Side-chain swaps in a minibinder against a Neomicrococcus DUF559 protein

The starting design is a 94-residue helical minibinder that rests its first two helices against a DUF559 domain-containing protein from Neomicrococcus, or possibly one domain of it. All structures and binding effects described here are computed, not measured.

Target sequence: MLAQGQPIPCRRRAFEEAIAFATLANESVGESLSHALIHKLGFEAPQLQVPMQLPSGRFVRPDYFWPNVRVVGEFDGAHKYTKSMQVSGKEPSRVVYEEKLREDGIRSLGHRVCRWTWADLMNPERLARILSNAGVPRSSGVRRFGD

Starting binder: MSEEERRAFVEYLRGLRDRFPPEEQDIWELFLFHFLGKLGRRYGVSEDSEAFRALKEAATDPSKRAKAIELISRDPSLSEEGRELILEVLRNVR

This is the structural model for those sequences.
């Protein structure tokens, strides 16, 4: 995605397809790039997509988890709120509220939550600062697997 | 995904790849194999499949990448659309 700024298509159907494409690129590419940059920057390998049960009884699967320091990491594609409106029909204020409840639930388990965006991926020293400030330790070297 | 959309997506990935200098090929492949796992999941591959587990391992272990490619290419639950996209990515972005 890289904030490409693509023009909006003229037709509603073409516009909806463009939104779906941008969402796939932003969510999937951003998570995979985050994973690669975490390794490149020399941080300990996180666990990926670990299911956690919130006090409400709901399960969530955060992008990254460092259990030894109790840090959850999330790549935040800004288009989440647009996708929710297109797919679910939910209002933007409700989407923001539900994200707050999710994040508060994760914190109630005793985890710190840190988030980063495309801008942070494009300036990796910013990502490194976010991870360091959250308490994620550096590894002694780049590892070949993230188990 | 239309053929035009697939081509646009592949060009987008090439642009991303170009932001990594050649000496960072290992980092690009780490991204790529993790991403192939996400594509597989989106297009029908089960989390419990041999293919998905192989892609997950291949992200951090170069010696497992050829096997992971073979497994995802043959996965019976992978949709035709997903197979076409994955193969085009491998041909043009790796």
């Amino acid at each position: 995605m890289l904030a490409q700024g693509q023009p909006i298509p003229c037709r509603r159907r073409a516009f909806e397809e463009a939104i779906a494409f941008a969402t796939l690129a932003n969510e999937s590419v951003g998570e995979s790039l985050s994973h690669a940059l975490i390794h490149k920057l020399g941080f300990e390998a996180p666990q990926l997509q670990v299911p956690m049960q919130l006090p409400s009884g709901r399960f969530v699967r955060p992008d990254y988890f460092w259990p030894n320091v109790r840090v959850v990491g999330e790549f935040d594609g800004a288009h989440k709120y647009t996708k929710s409106m297109q797919v679910s029909g939910k209002e933007p204020s409700r989407v923001v509220y539900e994200e707050k409840l999710r994040e508060d639930g994760i914190r109630s388990l005793g985890h710190r939550v840190c988030r980063w965006t495309w801008a942070d991926l494009m300036n990796p020293e910013r990502l490194a600062r976010i991870l360091s400030n959250a308490g994620v330790p550096r590894s002694s070297g780049v590892r070949r697997f993230g188990d | 995904m239309s053929e035009e959309e697939r081509r646009a997506f592949v060009e987008y990935l090439r642009g991303l790849r170009d932001r990594f200098p050649p000496e960072e090929q290992d980092i690009w492949e780490l991204f790529l194999f993790h991403f192939l796992g996400k594509l597989g999941r989106r297009y029908g591959v089960s989390e419990d499949s041999e293919a998905f587990r192989a892609l997950k391992e291949a992200a951090t272990d170069p010696s497992k990448r050829a096997k992971a490619i073979e497994l995802i290419s043959r996965d019976p639950s992978l949709s035709e659309e997903g197979r076409e996209l994955i193969l085009e990515v491998l041909r043009n972005v790796r």

The binder's second helix follows the target helix spanning S28 to K40, with binder K38 forming a salt bridge to target E31. The first helix reaches target F21, A25, V29 and M122. Each round is compared with the reference, the best design so far. Swaps always name binder residues.

Round 1. F31Y adds a hydroxyl to a ring that lies against target V29, S32 and L33. The variant ranks far lower and has no reliable pose. This largely nonpolar site may offer neither room nor a partner for the hydroxyl.

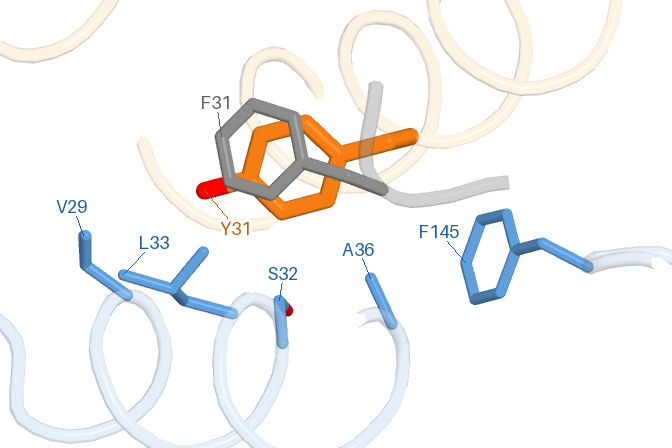
F31Y is shown with target V29, S32, L33 and A36, with the old side chain in gray, the new one in orange and the target residues in blue. Here and below, any dashes link polar atoms that lie close in one sampled model; the text follows the consensus of the predictions, so the two can differ.

Round 2. I27D replaces an isoleucine that touches target A36 and K40. The swap is predicted to destabilize the complex severely, and no dependable placement emerges. Any attraction between aspartate and K40 apparently fails to repay the loss of hydrophobic contact.

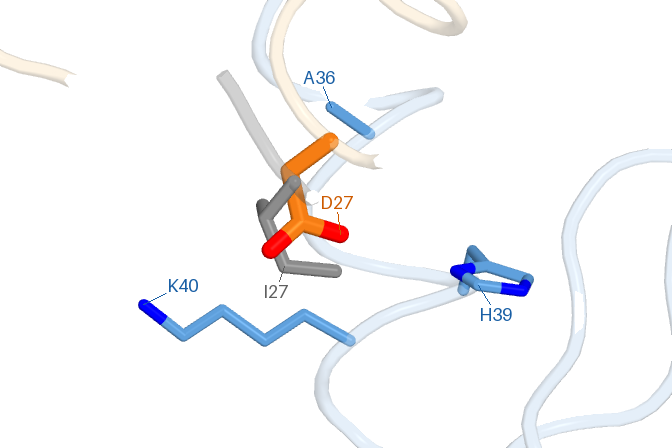
I27D is shown with target A36, H39 and K40.

Round 3. K38R alters the lysine that contacts target S28 and pairs with target E31. It ranks far lower. The arginine keeps the salt bridge, but the contact with S28 disappears and the binder shifts. Charge alone seems insufficient, and the broader guanidinium group may fit poorly.

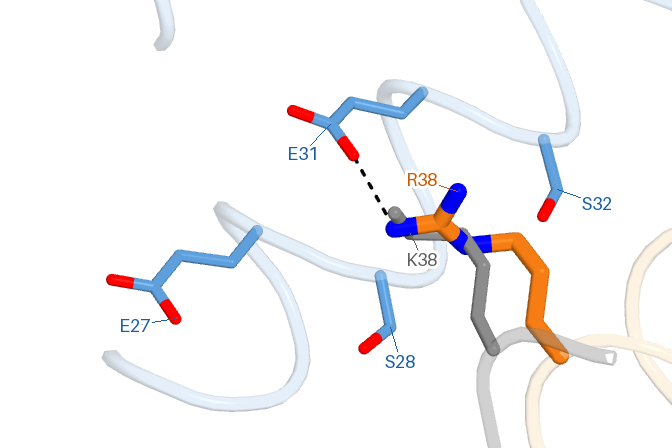
K38R is shown with target E27, S28, E31 and S32.

Round 4. In L16D+H34G+A59F+P62E, the original L16 grazes target V29 and L33, while H34 hydrogen-bonds to target S32 and leans on target H35. A59 brushes that same histidine, and P62 has no regular partner. The set ranks far lower, leaving the pose uncertain. A charge beside nonpolar residues and a glycine within a helix are plausible liabilities, but neither is isolated.

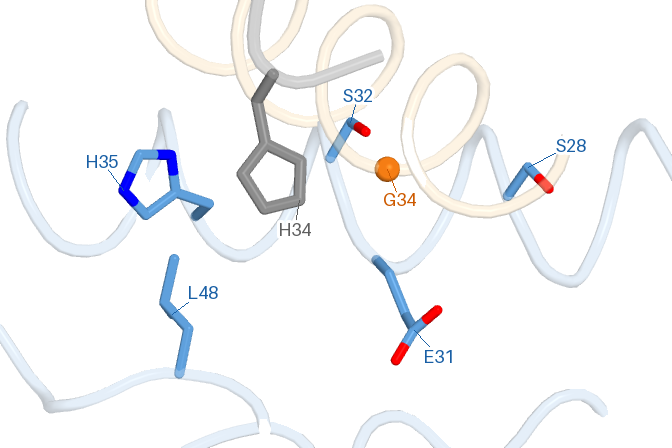
H34G is overlaid on the earlier pose, near target E31, S32 and H35.

Round 5. F31L puts a branched aliphatic chain in place of the ring on target V29, S32 and L33. Strong destabilization is predicted, with no trustworthy pose. Since tyrosine also fares poorly, the site probably needs phenylalanine's shape as well as its nonpolar character.

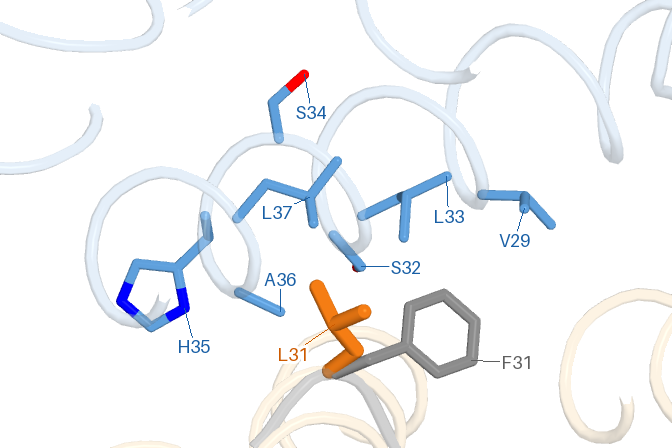
F31L is overlaid on the earlier pose, near target V29, S32, L33 and A36.

Round 6. L16I+F20A+E24D+F31M changes the light contact at position 16, the F20 ring on target L33, the E24 salt bridge to target K40, and F31 on target V29, S32 and L33. The variant ranks far lower and cannot be placed with confidence. Removing both rings from around L33 may be costly, although the swaps cannot be judged separately.

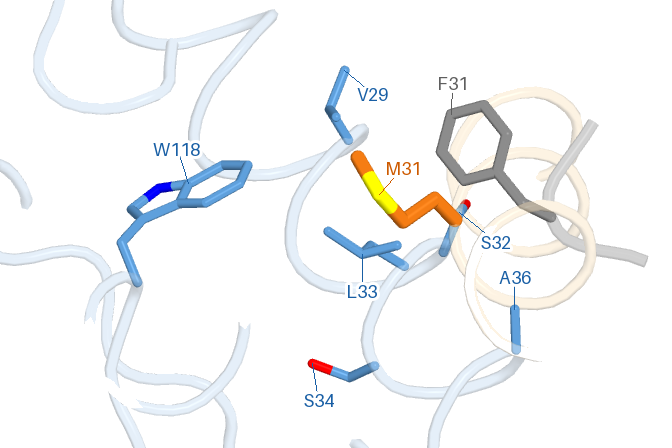
F31M is overlaid on the earlier pose, near target V29, S32, L33 and W118.

Round 7. L16F enlarges a side chain that only skims target V29 and L33. It is predicted to destabilize the complex greatly, and the binding mode is unresolved. The light contact evidently does not imply room for a ring, which could crowd the target or the binder's own helices.

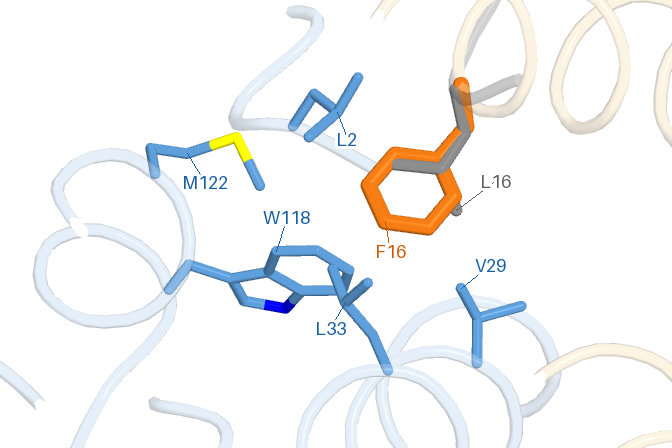
L16F is overlaid on the earlier pose, near target V29, L33, W118 and M122.

Round 8. Y12F removes the hydroxyl from a tyrosine resting on target V29. The design ranks lower. The new ring also reaches target A25 and W118, and binder L13 meets V29. However, binder I27 leaves target A36, H34 loses its hydrogen bond to target S32, and K38 fits less closely against target E31. Gains along the first helix may come at the expense of the second.

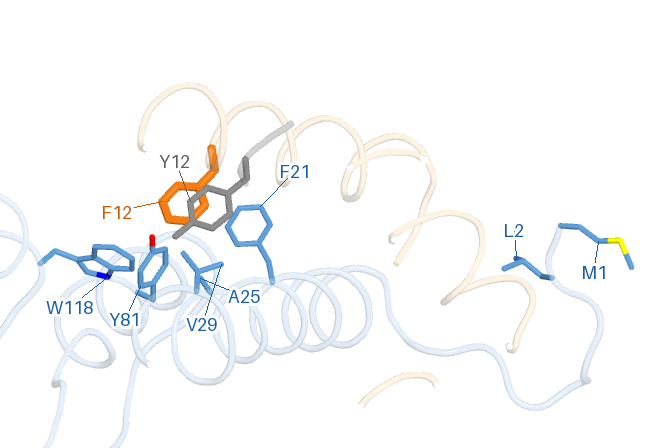
Y12F is shown with target F21, A25, V29 and W118.

Round 9. E5D+Y12I+L16V+F33K involves E5, close to the like-charged target E17; Y12, on target V29; L16, at the fringe of target V29 and L33; and F33, which has no steady partner. The combination is predicted to stabilize the complex and becomes the reference. D5 now touches target F21, I12 retains V29, and V16 and K33 have little or no target contact. Binder F9 loses V29. Reduced repulsion or smaller side chains at positions 12 and 16 may help, but no single swap can be credited.

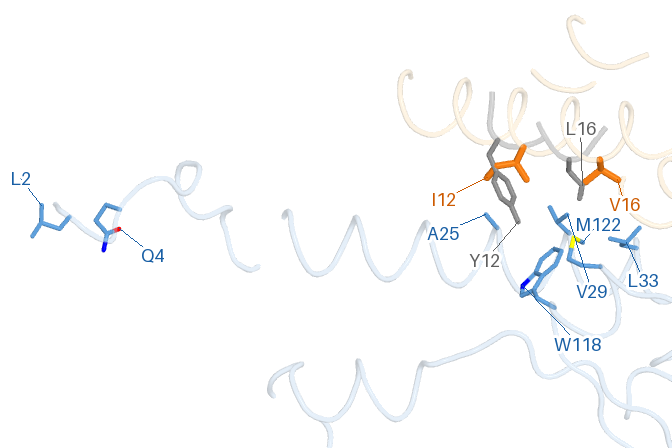
Y12I and L16V are shown with target A25, V29, L33 and W118.

Round 10. V16M+I27E+L30H+R42M acts on V16, still at the edge of target V29 and L33; I27, on target A36, H39 and K40; L30, on target H35 and H39; and R42, on target L24. It ranks far lower and yields no credible pose. An acid at position 27 recalls round 2, though any of the swaps could contribute.

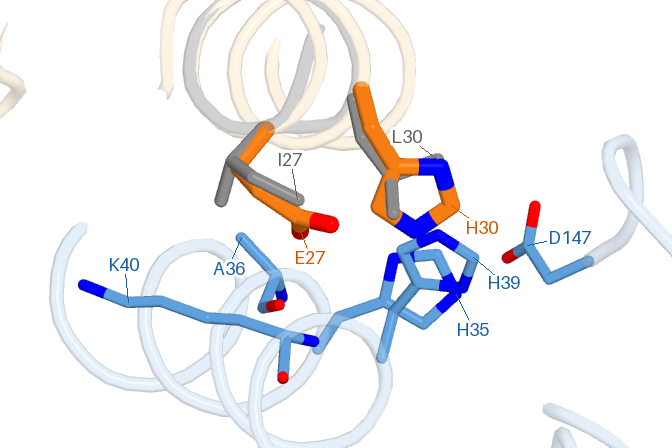
L30H and I27E are overlaid on the earlier pose, near target H35, A36, H39 and K40.

Round 11. H34Y exchanges the histidine that hydrogen-bonds to target S32 and contacts target H35. The variant ranks higher and is carried forward as the reference. The binder shifts, and Y34 lies against target H35 and A36 without the old hydrogen bond. Binder F9 regains target V29, and I12 gains target A18 and I19. Binder D5 and F9 leave target F21, and E24 leaves target K40. The larger ring may favor a pose that seats the first helix more snugly.

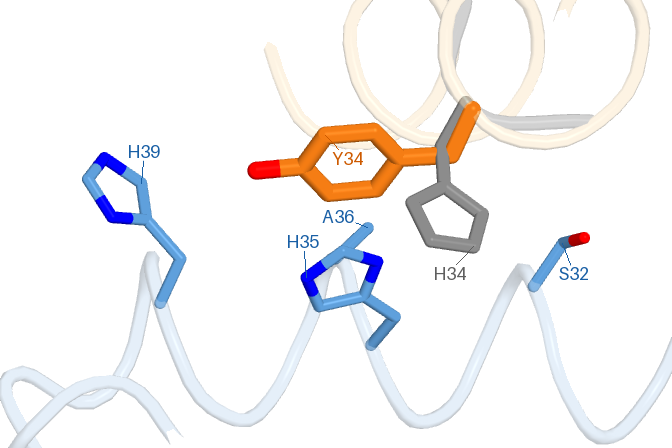
H34Y is shown with target S32, H35, A36 and H39, with the old binder overlaid on the new pose.

Round 12. G15R adds a long, charged side chain where glycine lightly meets target F15 and M122. The prediction is a less stable complex. R15 finds no lasting partner. Binder D5 and F9 return to target F21, while F9 loses target V29 and I12 loses target A18 and I19. The added bulk may prevent the first helix from approaching as closely.

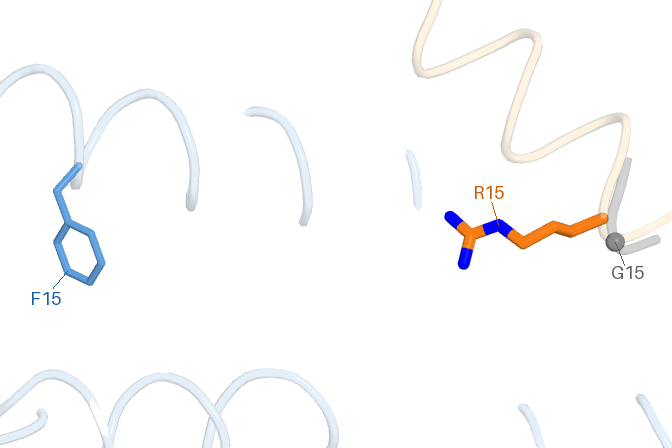
G15R is shown with target F15.

Round 13. E24D shortens a loop residue that now has no steady contact with the target. It ranks far lower. D24 has no partner either, yet binder M1, D5 and A8 move onto target F21, and F9 and I12 lose the same contacts as in round 12. Local contacts do not explain so large an effect, though a change in loop geometry might.

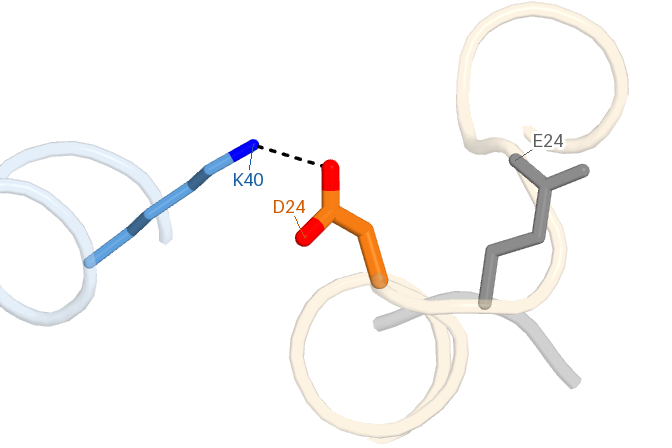
E24D is shown with target K40, with the old binder overlaid on the new pose.

Round 14. In F9L+R19M+D26S+L30K, the original F9 covers target A25 and V29, and R19 rests on target M122 and hydrogen-bonds to its backbone. D26 pairs with target K40, and L30 contacts target A36, H39 and K40. Together the swaps are predicted to destabilize the complex sharply. L9 keeps only A25, M19 moves to target L33, S26 has no partner, and K30 keeps only H39. Binder E24 takes over the salt bridge and I27 regains A36, but I12 loses target A25, N26 and W118. These combined losses probably outweigh the gains.

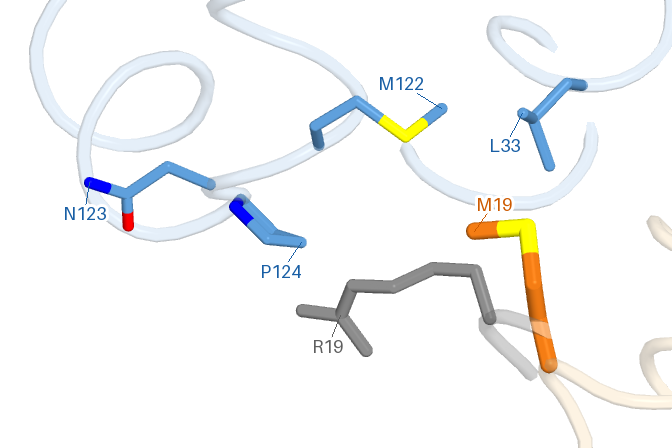
R19M is shown with target L33, M122, N123 and P124.

Round 15. F20Y adds a hydroxyl to the loop ring that contacts target L33, L37 and P124. The ranking is essentially unchanged, so the reference stays. Y20 keeps those contacts and adds a hydrogen bond to the backbone of target L121. That bond may only offset the cost of removing the hydroxyl from water.

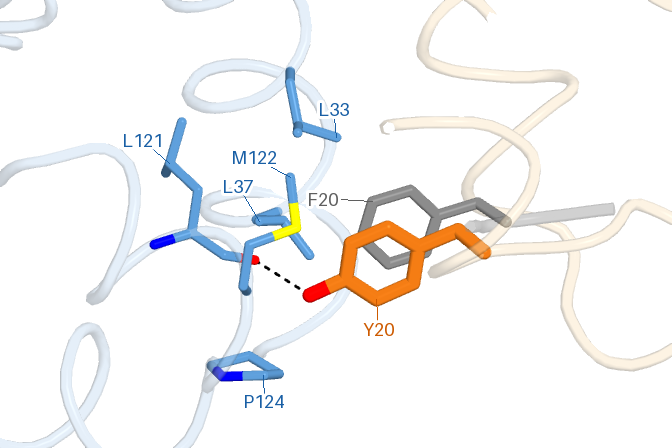
F20Y is shown with target L33, L37, L121, M122 and P124.

The best design overall is that of round 11, carrying E5D+Y12I+L16V+F33K+H34Y. It ranks far higher than the start, and its interface is predicted with confidence.

Final binder: MSEEDRRAFVEILRGVRDRFPPEEQDIWELFLKYFLGKLGRRYGVSEDSEAFRALKEAATDPSKRAKAIELISRDPSLSEEGRELILEVLRNVR

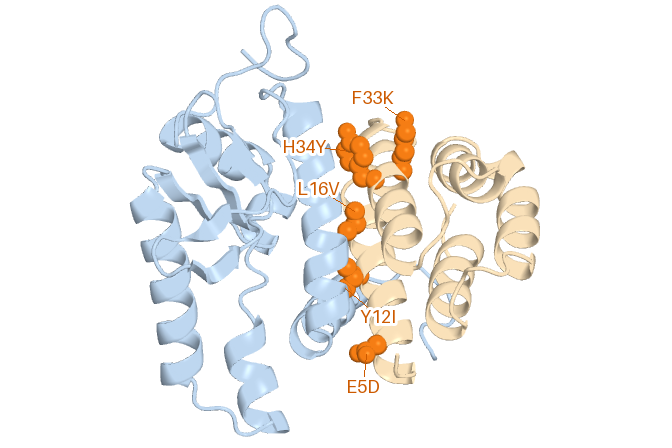
The final complex is shown with the target in pale blue, the binder in pale orange and the side chains that differ from the start as orange spheres.

The predictions favor a nonpolar core over target V29 and L33, with phenylalanine at binder position 31, supported by F9 and F35. Compact aliphatic residues appear to suit positions 12 and 16, where I12 nestles among target F15, A18, I19, A25, N26, V29 and W118, although these arrive as part of a group. Tyrosine is preferred to histidine at position 34, and either phenylalanine or tyrosine serves at 20. Binder I27 and L30 supply hydrophobic contact along target A36 to K40. Around this core, binder K38 pairs with target E31, D26 with target K40, and R19 with the backbone of target M122. Of these polar partners, only K38 is tested alone.

The predictions disfavor replacing F31, placing an acid at 27, and adding bulk at 15 or 16. They also disfavor K38R and E24D, so preserving charge is not enough to preserve the modelled fit.